# Tuning a minibinder against a PadR family regulator

The surface this binder covers is a largely hydrophobic patch of helices and loops, dotted with charged residues, on a PadR family transcriptional regulator from Bacillota. The 63-residue minibinder meets it with two helices and the long loop between them.

Target sequence: MPKKSIYFKFDMLILSLLKQRDCCGYEITNSIKELSDGVIDIKEGSLYPSLYKMVDKGYISSKDEYVNRKLRVYYHIEDAGKEYLEQLIKEYLL

Starting binder: MLTKKEKKMYELFENNGFEEFGGIPNFNSLSDEEKEKVVRAIVKLMGDEFEKEMEELEEEEEE

Here is the predicted structure of the unmutated complex.
């Protein structure tokens, strides 16, 4: 059978959450941690390289926002990112 | 205890696994309680998407 890359599951989690709403990096890690009752505890050192890669590929976009004079970077899933998520799920199932 | 969708996802993860990476645990190294927590979280995040793709695969097999 064809080899499956299970490393892409990290991207699936990120994209699935962003499909529901735009998030900053903290909101991504905190939401997933809360949903899994702490079992999935994504590390920032792993999160941001994946976010940067997906921005570079056009799967998500980033926007600088100022909230209470504090800079936050929010991420938004693009149509290409939605297609990528679908492809990741299909590949996981095969 | 688990829903039908959650049981299906649980079996999927046991067969295909979750490799440990960046705070995502290896699924088969988790306790039963931890596995259930992960499965419930994944179903809330993308359970509908998984179900859709699984149904499409079943239709293709019927020809």
């Amino acid at each position: 059978m064809p080899k499956k890359s299970i490393y892409f599951k990290f991207d699936m989690l990120i994209l699935s959450l962003l499909k529901q709403r735009d998030c900053c990096g903290y909101e991504i890690t905190n939401s997933i941690k809360e949903l899994s009752d702490g079992v999935i505890d994504i590390k920032e050192g792993s999160l941001y390289p994946s976010l940067y890669k997906m921005v570079d590929k056009g799967y998500i976009s980033s926007k600088d926002e100022y909230v209470n004079r504090k800079l936050r970077v929010y991420y938004h899933i693009e149509d290409a990112g939605k297609e990528y998520l679908e492809q990741l799920i299909k590949e996981y199932l095969l | 205890m688990l829903t039908k969708k959650e049981k299906k996802m649980y079996e999927l993860f046991e067969n295909n696994g979750f490799e440990e990476f960046g705070g995502i645990p290896n699924f088969n190294s988790l306790s039963d309680e931890e596995k259930e927590k992960v499965v419930r979280a994944i179903v809330k995040l993308m359970g509908d998407e998984f179900e859709k793709e699984m149904e499409e695969l079943e239709e293709e097999e019927e020809e």

All structures here are predictions, and every outcome comes from scoring their interfaces rather than from measurement. Each mutant edits the best binder so far, the incumbent, and its edits carry forward only if it takes over that role.

## Mutant 1

V38M/L45Y enlarges two residues of the binder's second helix: V38, which touches target V39 and I40, and L45, which touches target L17 and L35. Predicted affinity decreases. Both replacements keep those partners, but binder G17 loses its backbone hydrogen bond to target Y92. The added bulk may shift how the binder sits.

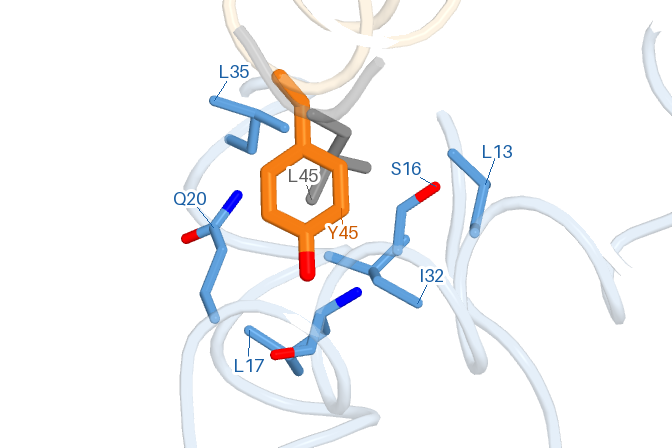
L45Y near target L17 and L35, with the old side chain gray, the new one orange and target residues blue. Throughout, dashed lines are the polar contacts of just the one model drawn; some don't hold up in repeat predictions, and the text doesn't count them.

## Mutant 2

L45I/M46A changes L45, against target L17 and L35, and M46, against target M12 and L13. By the score, it ties with the incumbent. I45 adds target L13 and I32 and a backbone hydrogen bond to target Q20, while A46 only grazes target S16. Gains and losses may cancel.

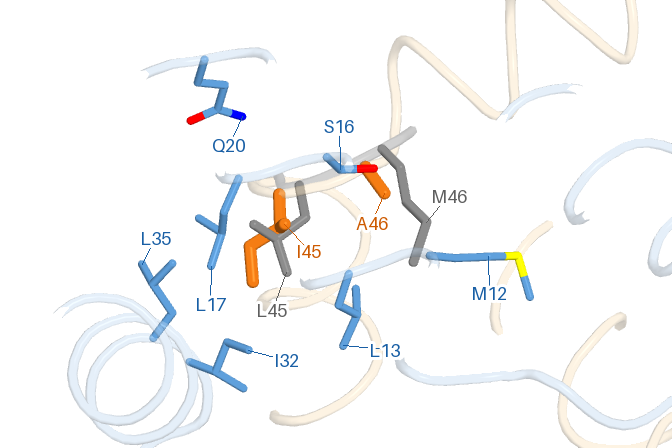
L45I/M46A beside target M12, L13, L17 and L35.

## Mutant 3

M46H/L57V replaces the methionine on target M12 and L13 and a leucine on target L93. The mutant is inferior by the score. H46 hydrogen-bonds to target M12 and S16, but V57 has no stable partner. Either lost reach or a polar ring in greasy surroundings could be responsible.

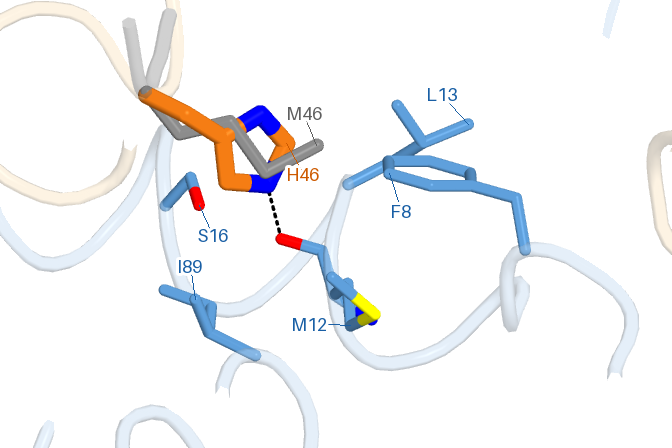
M46H among target F8, M12, S16 and I89.

## Mutant 4

In G22A/E34R/E53L, the original G22 bonds to the backbone of target K43, E34 touches target V39, and E53 lies on target I89 and K90, near like-charged E86. Predicted affinity hardly moves. A22 trades its bond for contact with target F10, R34 keeps its partner, and L53 packs without the repulsion, perhaps offsetting the lost bond.

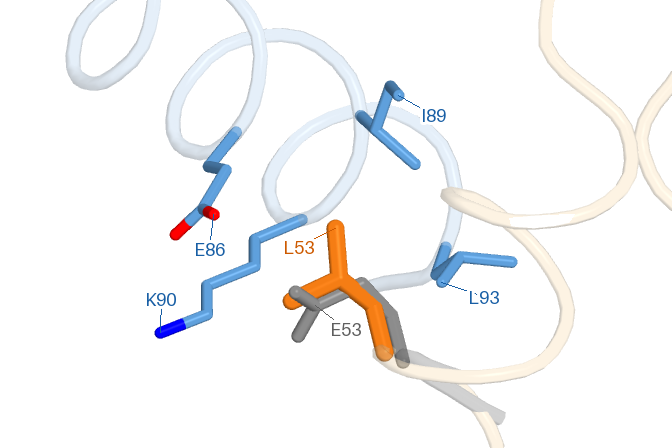
E53L beside target E86, I89 and K90.

## Mutant 5

E19Y/V38T alters a loop glutamate touching target I6 and the valine on target V39 and I40. The score is essentially unchanged. Y19 moves to target Y7, and T38 only brushes the valine's partners. New contacts elsewhere with target F8 may compensate.

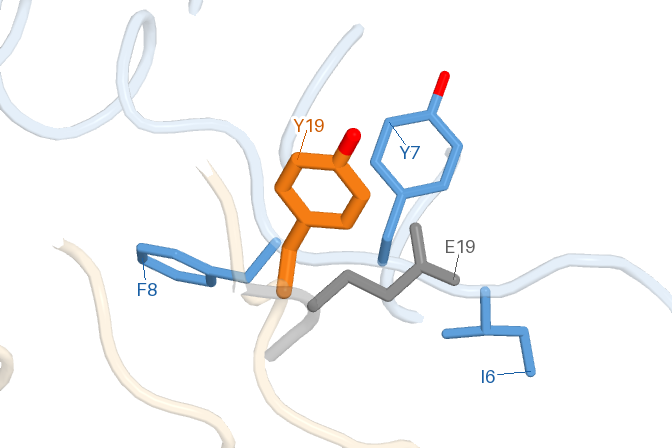
E19Y near target I6, Y7 and F8.

## Mutant 6

F13L/I24V/E49L edits F13, on target Y92; I24, on target F10 and L13; and E49, which touches target I89 and forms a salt bridge with target K19. Predicted affinity increases, making this the incumbent.

Binder L13 now meets target F8, V24 keeps target F10, and L49 keeps target I89 without the bridge. The backbones of binder L12 and N16 gain hydrogen bonds to target Y92. Smaller side chains may let the first helix and loop settle better, though no single edit can be credited.

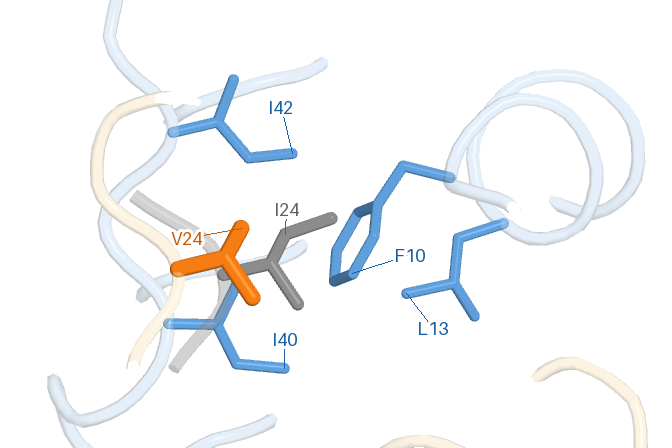
I24V beside target F10, L13, I40 and I42.

## Mutant 7

L13F/M54Y restores phenylalanine where leucine touches target F8, and replaces a methionine beside target L93. This is inferior by the score. F13 reaches target F8 and Y92, Y54 scarcely meets target L93, and binder N16 loses its bond to target Y92. Either ring might disturb the fit.

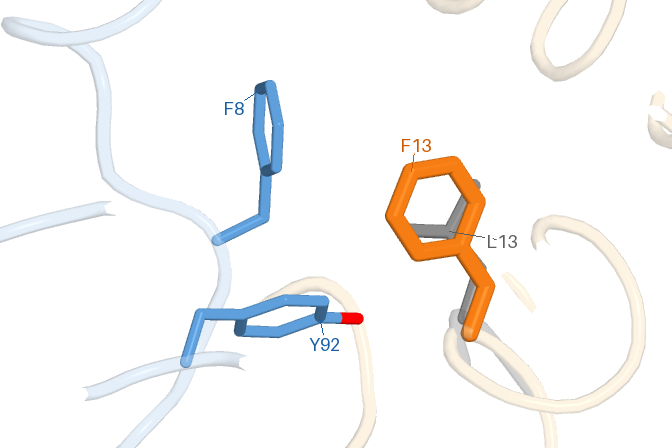
L13F with target F8 and Y92.

## Mutant 8

G22H/G23H replaces loop glycines whose backbones bond to the target, G22 to K43 and S46, and G23 to D41. Predicted affinity stays about level. H22 just grazes target S46, and H23 holds no lasting contact. The contacts do not explain why losing those bonds costs so little.

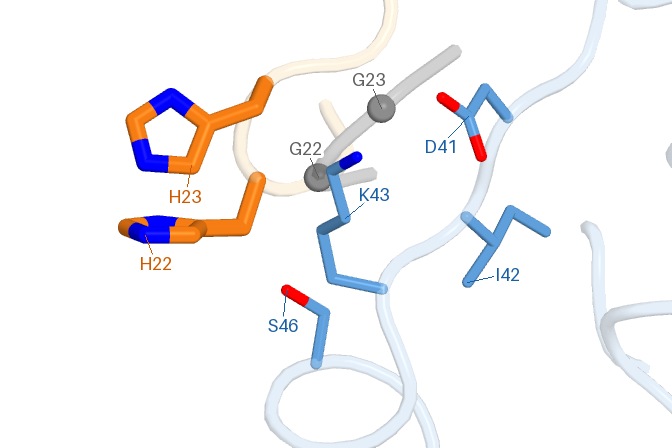
G22H/G23H near target D41, K43 and S46.

## Mutant 9

V24M/L45R changes the valine on target F10 and the leucine on target L13, L17 and L35. Predicted affinity decreases sharply, and the binder can no longer be placed reliably. Burying arginine's charge among leucines is a likely cause, although the longer methionine could contribute.

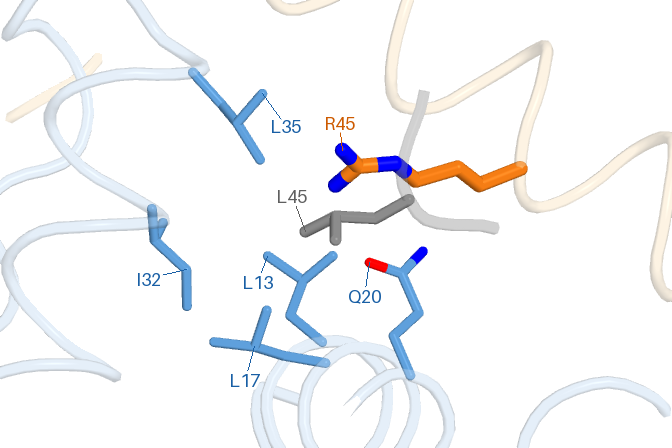
L45R laid onto the incumbent's pose, near target L13, L17 and L35.

## Mutant 10

L12F/L13D/K37M edits L12, on target Y92 and L93; binder L13, on target F8; and K37, which touches target V39 and pairs with target D37. The mutant is far inferior by the score, with no trustworthy binding geometry. Crowding, a carboxylate against an aromatic ring and a lost salt bridge are all plausible causes.

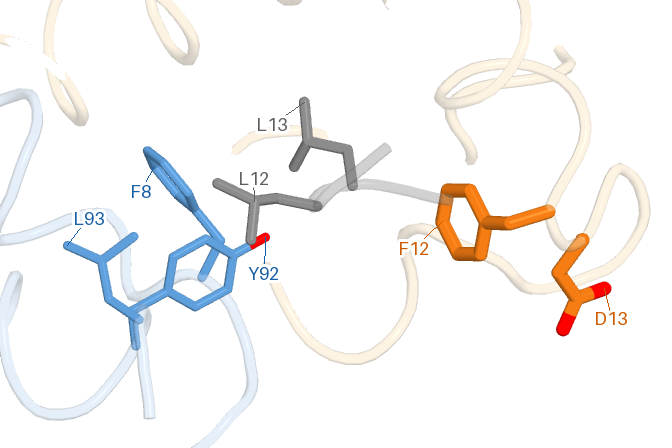
L12F/L13D laid onto the incumbent's pose, near target F8, Y92 and L93.

## Mutant 11

L49F/F50M changes L49, on target I89, and F50, on target F8, I89, Y92 and L93. The score shows no clear difference. F49 spreads across target K19, L85, E86 and I89, while M50 retains only target L93. One ring's new packing may replace the other's.

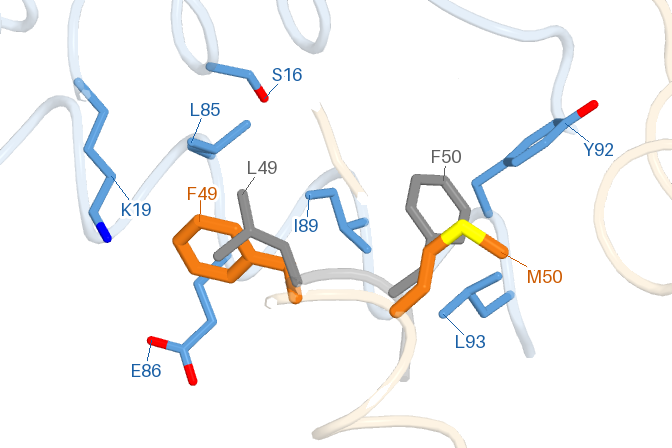
L49F/F50M beside target K19, L85, I89 and L93.

## Mutant 12

E19Y/V24Q/L30D reworks the loop. E19 touches target F8 and K9 and bonds to the target backbone at F8 and F10, V24 touches target F10, and L30 touches target V39. Predicted affinity decreases. Q24 adds a hydrogen bond to target S46, but Y19 and D30 disengage, and binder L12 loses target Y92. Those losses probably outweigh the gain.

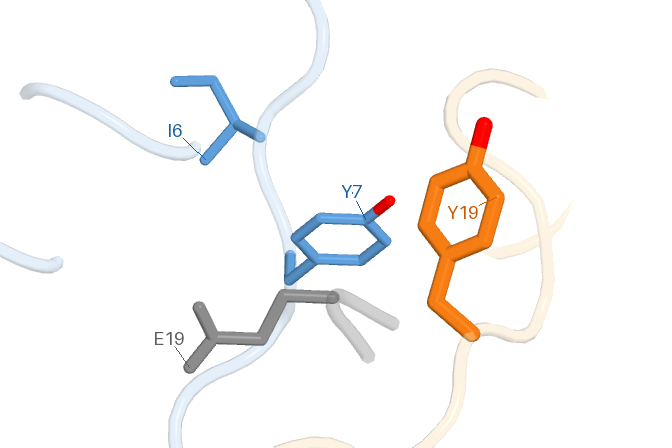
E19Y near target I6 and Y7, with the old binder laid onto the new pose.

## Mutant 13

N16R/L49D replaces N16, against target I6 and Y92, and L49, against target I89. It roughly matches the incumbent by the score. R16 bonds to the target backbone at Y92 and L94, and D49 forms a salt bridge with target K19. Polar gains seem to balance lost packing.

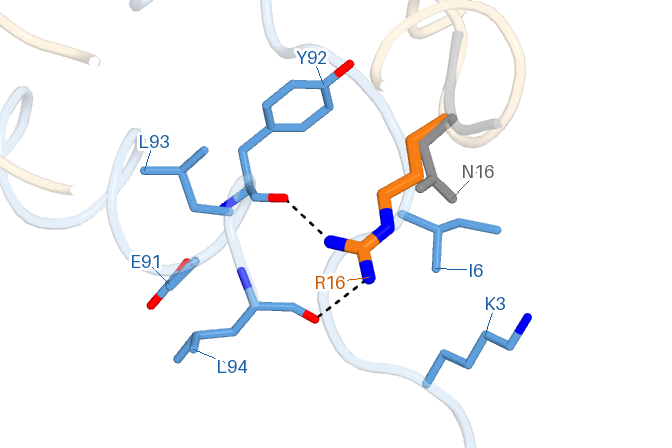
N16R near target I6, Y92 and L94.

## Mutant 14

N16R/F21P/L49P edits those same two residues plus F21, which contacts target F10, I42, S46, L47 and S50. By the score, the result is inferior. R16 again bonds to the target backbone, but both prolines make only glancing contact. Losing the ring or putting proline in a helix is a likelier cause than the arginine.

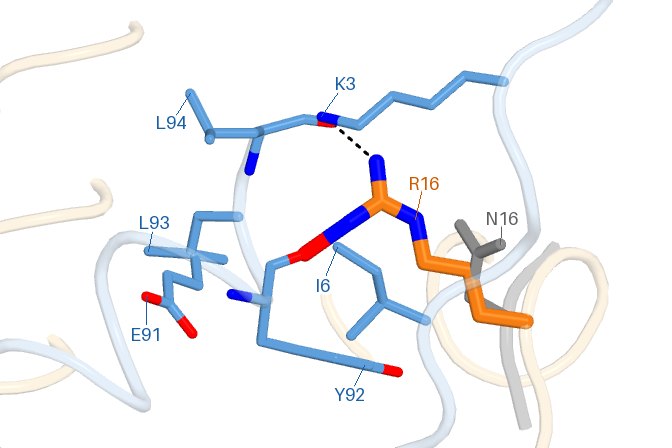
N16R with target I6, E91, Y92 and L94.

## Mutant 15

E53K/E62N changes E53, on target I89 and K90 near acidic E86, and E62, which has no regular target partner. The mutant is superior by the score and becomes the incumbent. K53 forms a salt bridge with target E86 and adds target L93, while N62 stays free. Turning repulsion into attraction is the probable reason, though the edits are not tested separately.

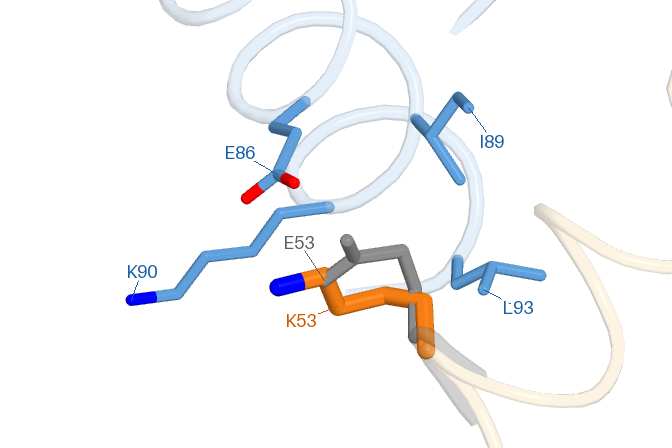
E53K beside target E86, I89, K90 and L93.

## Mutant 16

K44R/L57F replaces a lysine that skims target Q20 and L35 and a leucine on target K90, L93 and L94. Predicted affinity decreases. R44 rests on target L35, F57 keeps the leucine's partners, and binder N16 loses a bond to target I6. These modest changes offer no clear explanation.

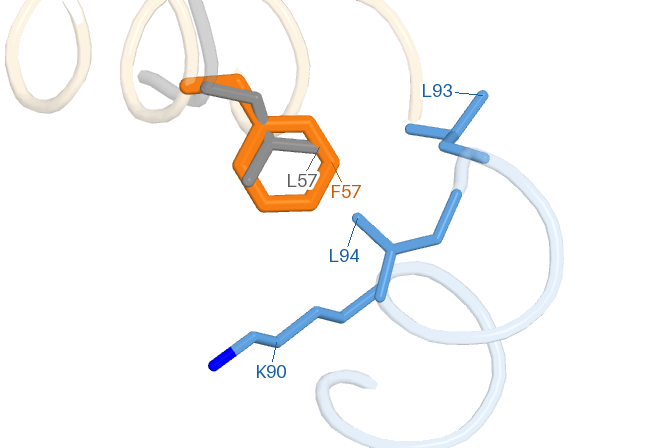
L57F against target K90, L93 and L94.

## Mutant 17

N16R/E34Q edits N16, hydrogen-bonded to target I6 and Y92, and E34, on target V39. Predicted affinity holds about steady. R16 gives up target I6 but bonds to target Y92 and L94, and Q34 keeps its partner. It looks like an even trade.

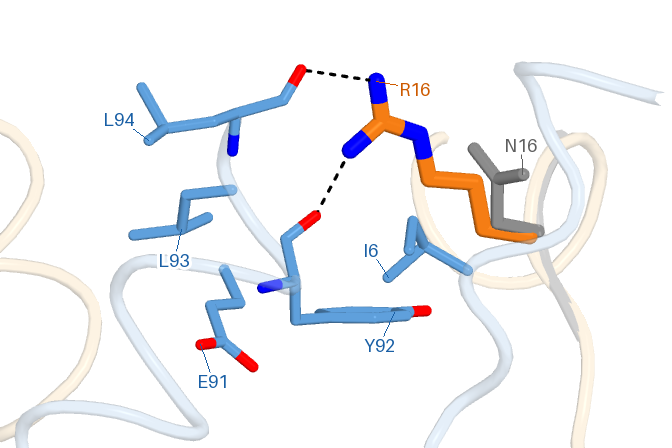
N16R beside target I6, Y92 and L94.

## Mutant 18

L45I/M46A returns, with L45 now on target L13, L17 and L35, and M46 on target F8, M12, L13 and I89. Predicted affinity increases, and both edits are kept. I45 adds target S16 and a backbone hydrogen bond to target Q20, while A46 makes little contact. Trimming may let the helix seat better. The same pair is neutral in mutant 2, so its benefit appears to depend on the intervening edits.

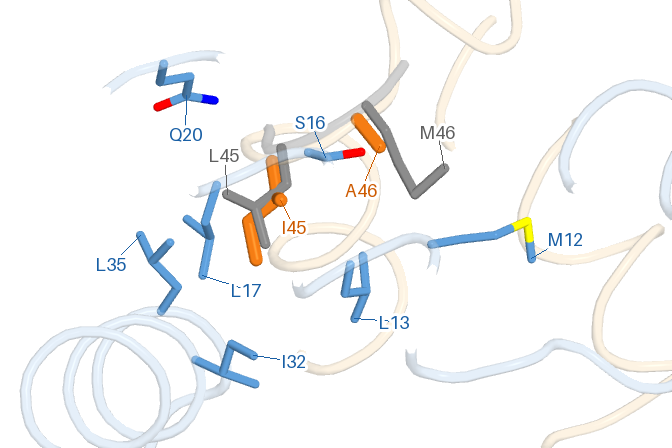
L45I/M46A among target L13, S16, L17, Q20 and L35.

## What this target wants from a binder

Mutant 18 is the best design overall. It carries F13L/I24V/L45I/M46A/E49L/E53K/E62N, is far superior to the start by the score, and has a confidently predicted interface.

Final binder: MLTKKEKKMYELLENNGFEEFGGVPNFNSLSDEEKEKVVRAIVKIAGDLFEKKMEELEEEENE

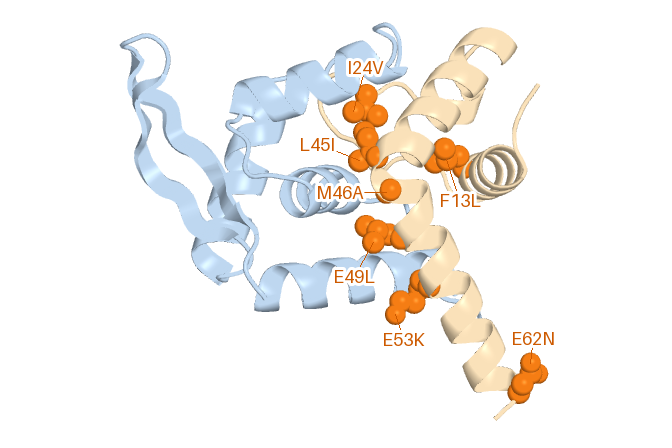
The final complex, with the target pale blue, the binder pale orange and side chains that differ from the start as orange spheres.

The predictions favor moderately sized aliphatic residues across the hydrophobic patch: binder L12 on target Y92 and L93, binder L13 on target F8, V24 on target F10, and L57 on target L93 and L94. Binder I45, paired with a small A46, suits the target's cluster of L13, L17 and L35. Binder F21 and F50 supply broad aromatic contacts, while the loop around binder E19 hydrogen-bonds to the target backbone.

At the edges, the favored design sets binder K37 and K53 against target D37 and E86. Binder positions 16, 34 and 49 tolerate different chemistries.

Because the edits come in groups, the warnings are inferences. The predictions disfavor charge at binder positions 13 and 45, larger rings at 13, 45, 54 and 57, prolines at 21 and 49, and changes that strip the loop of its contacts.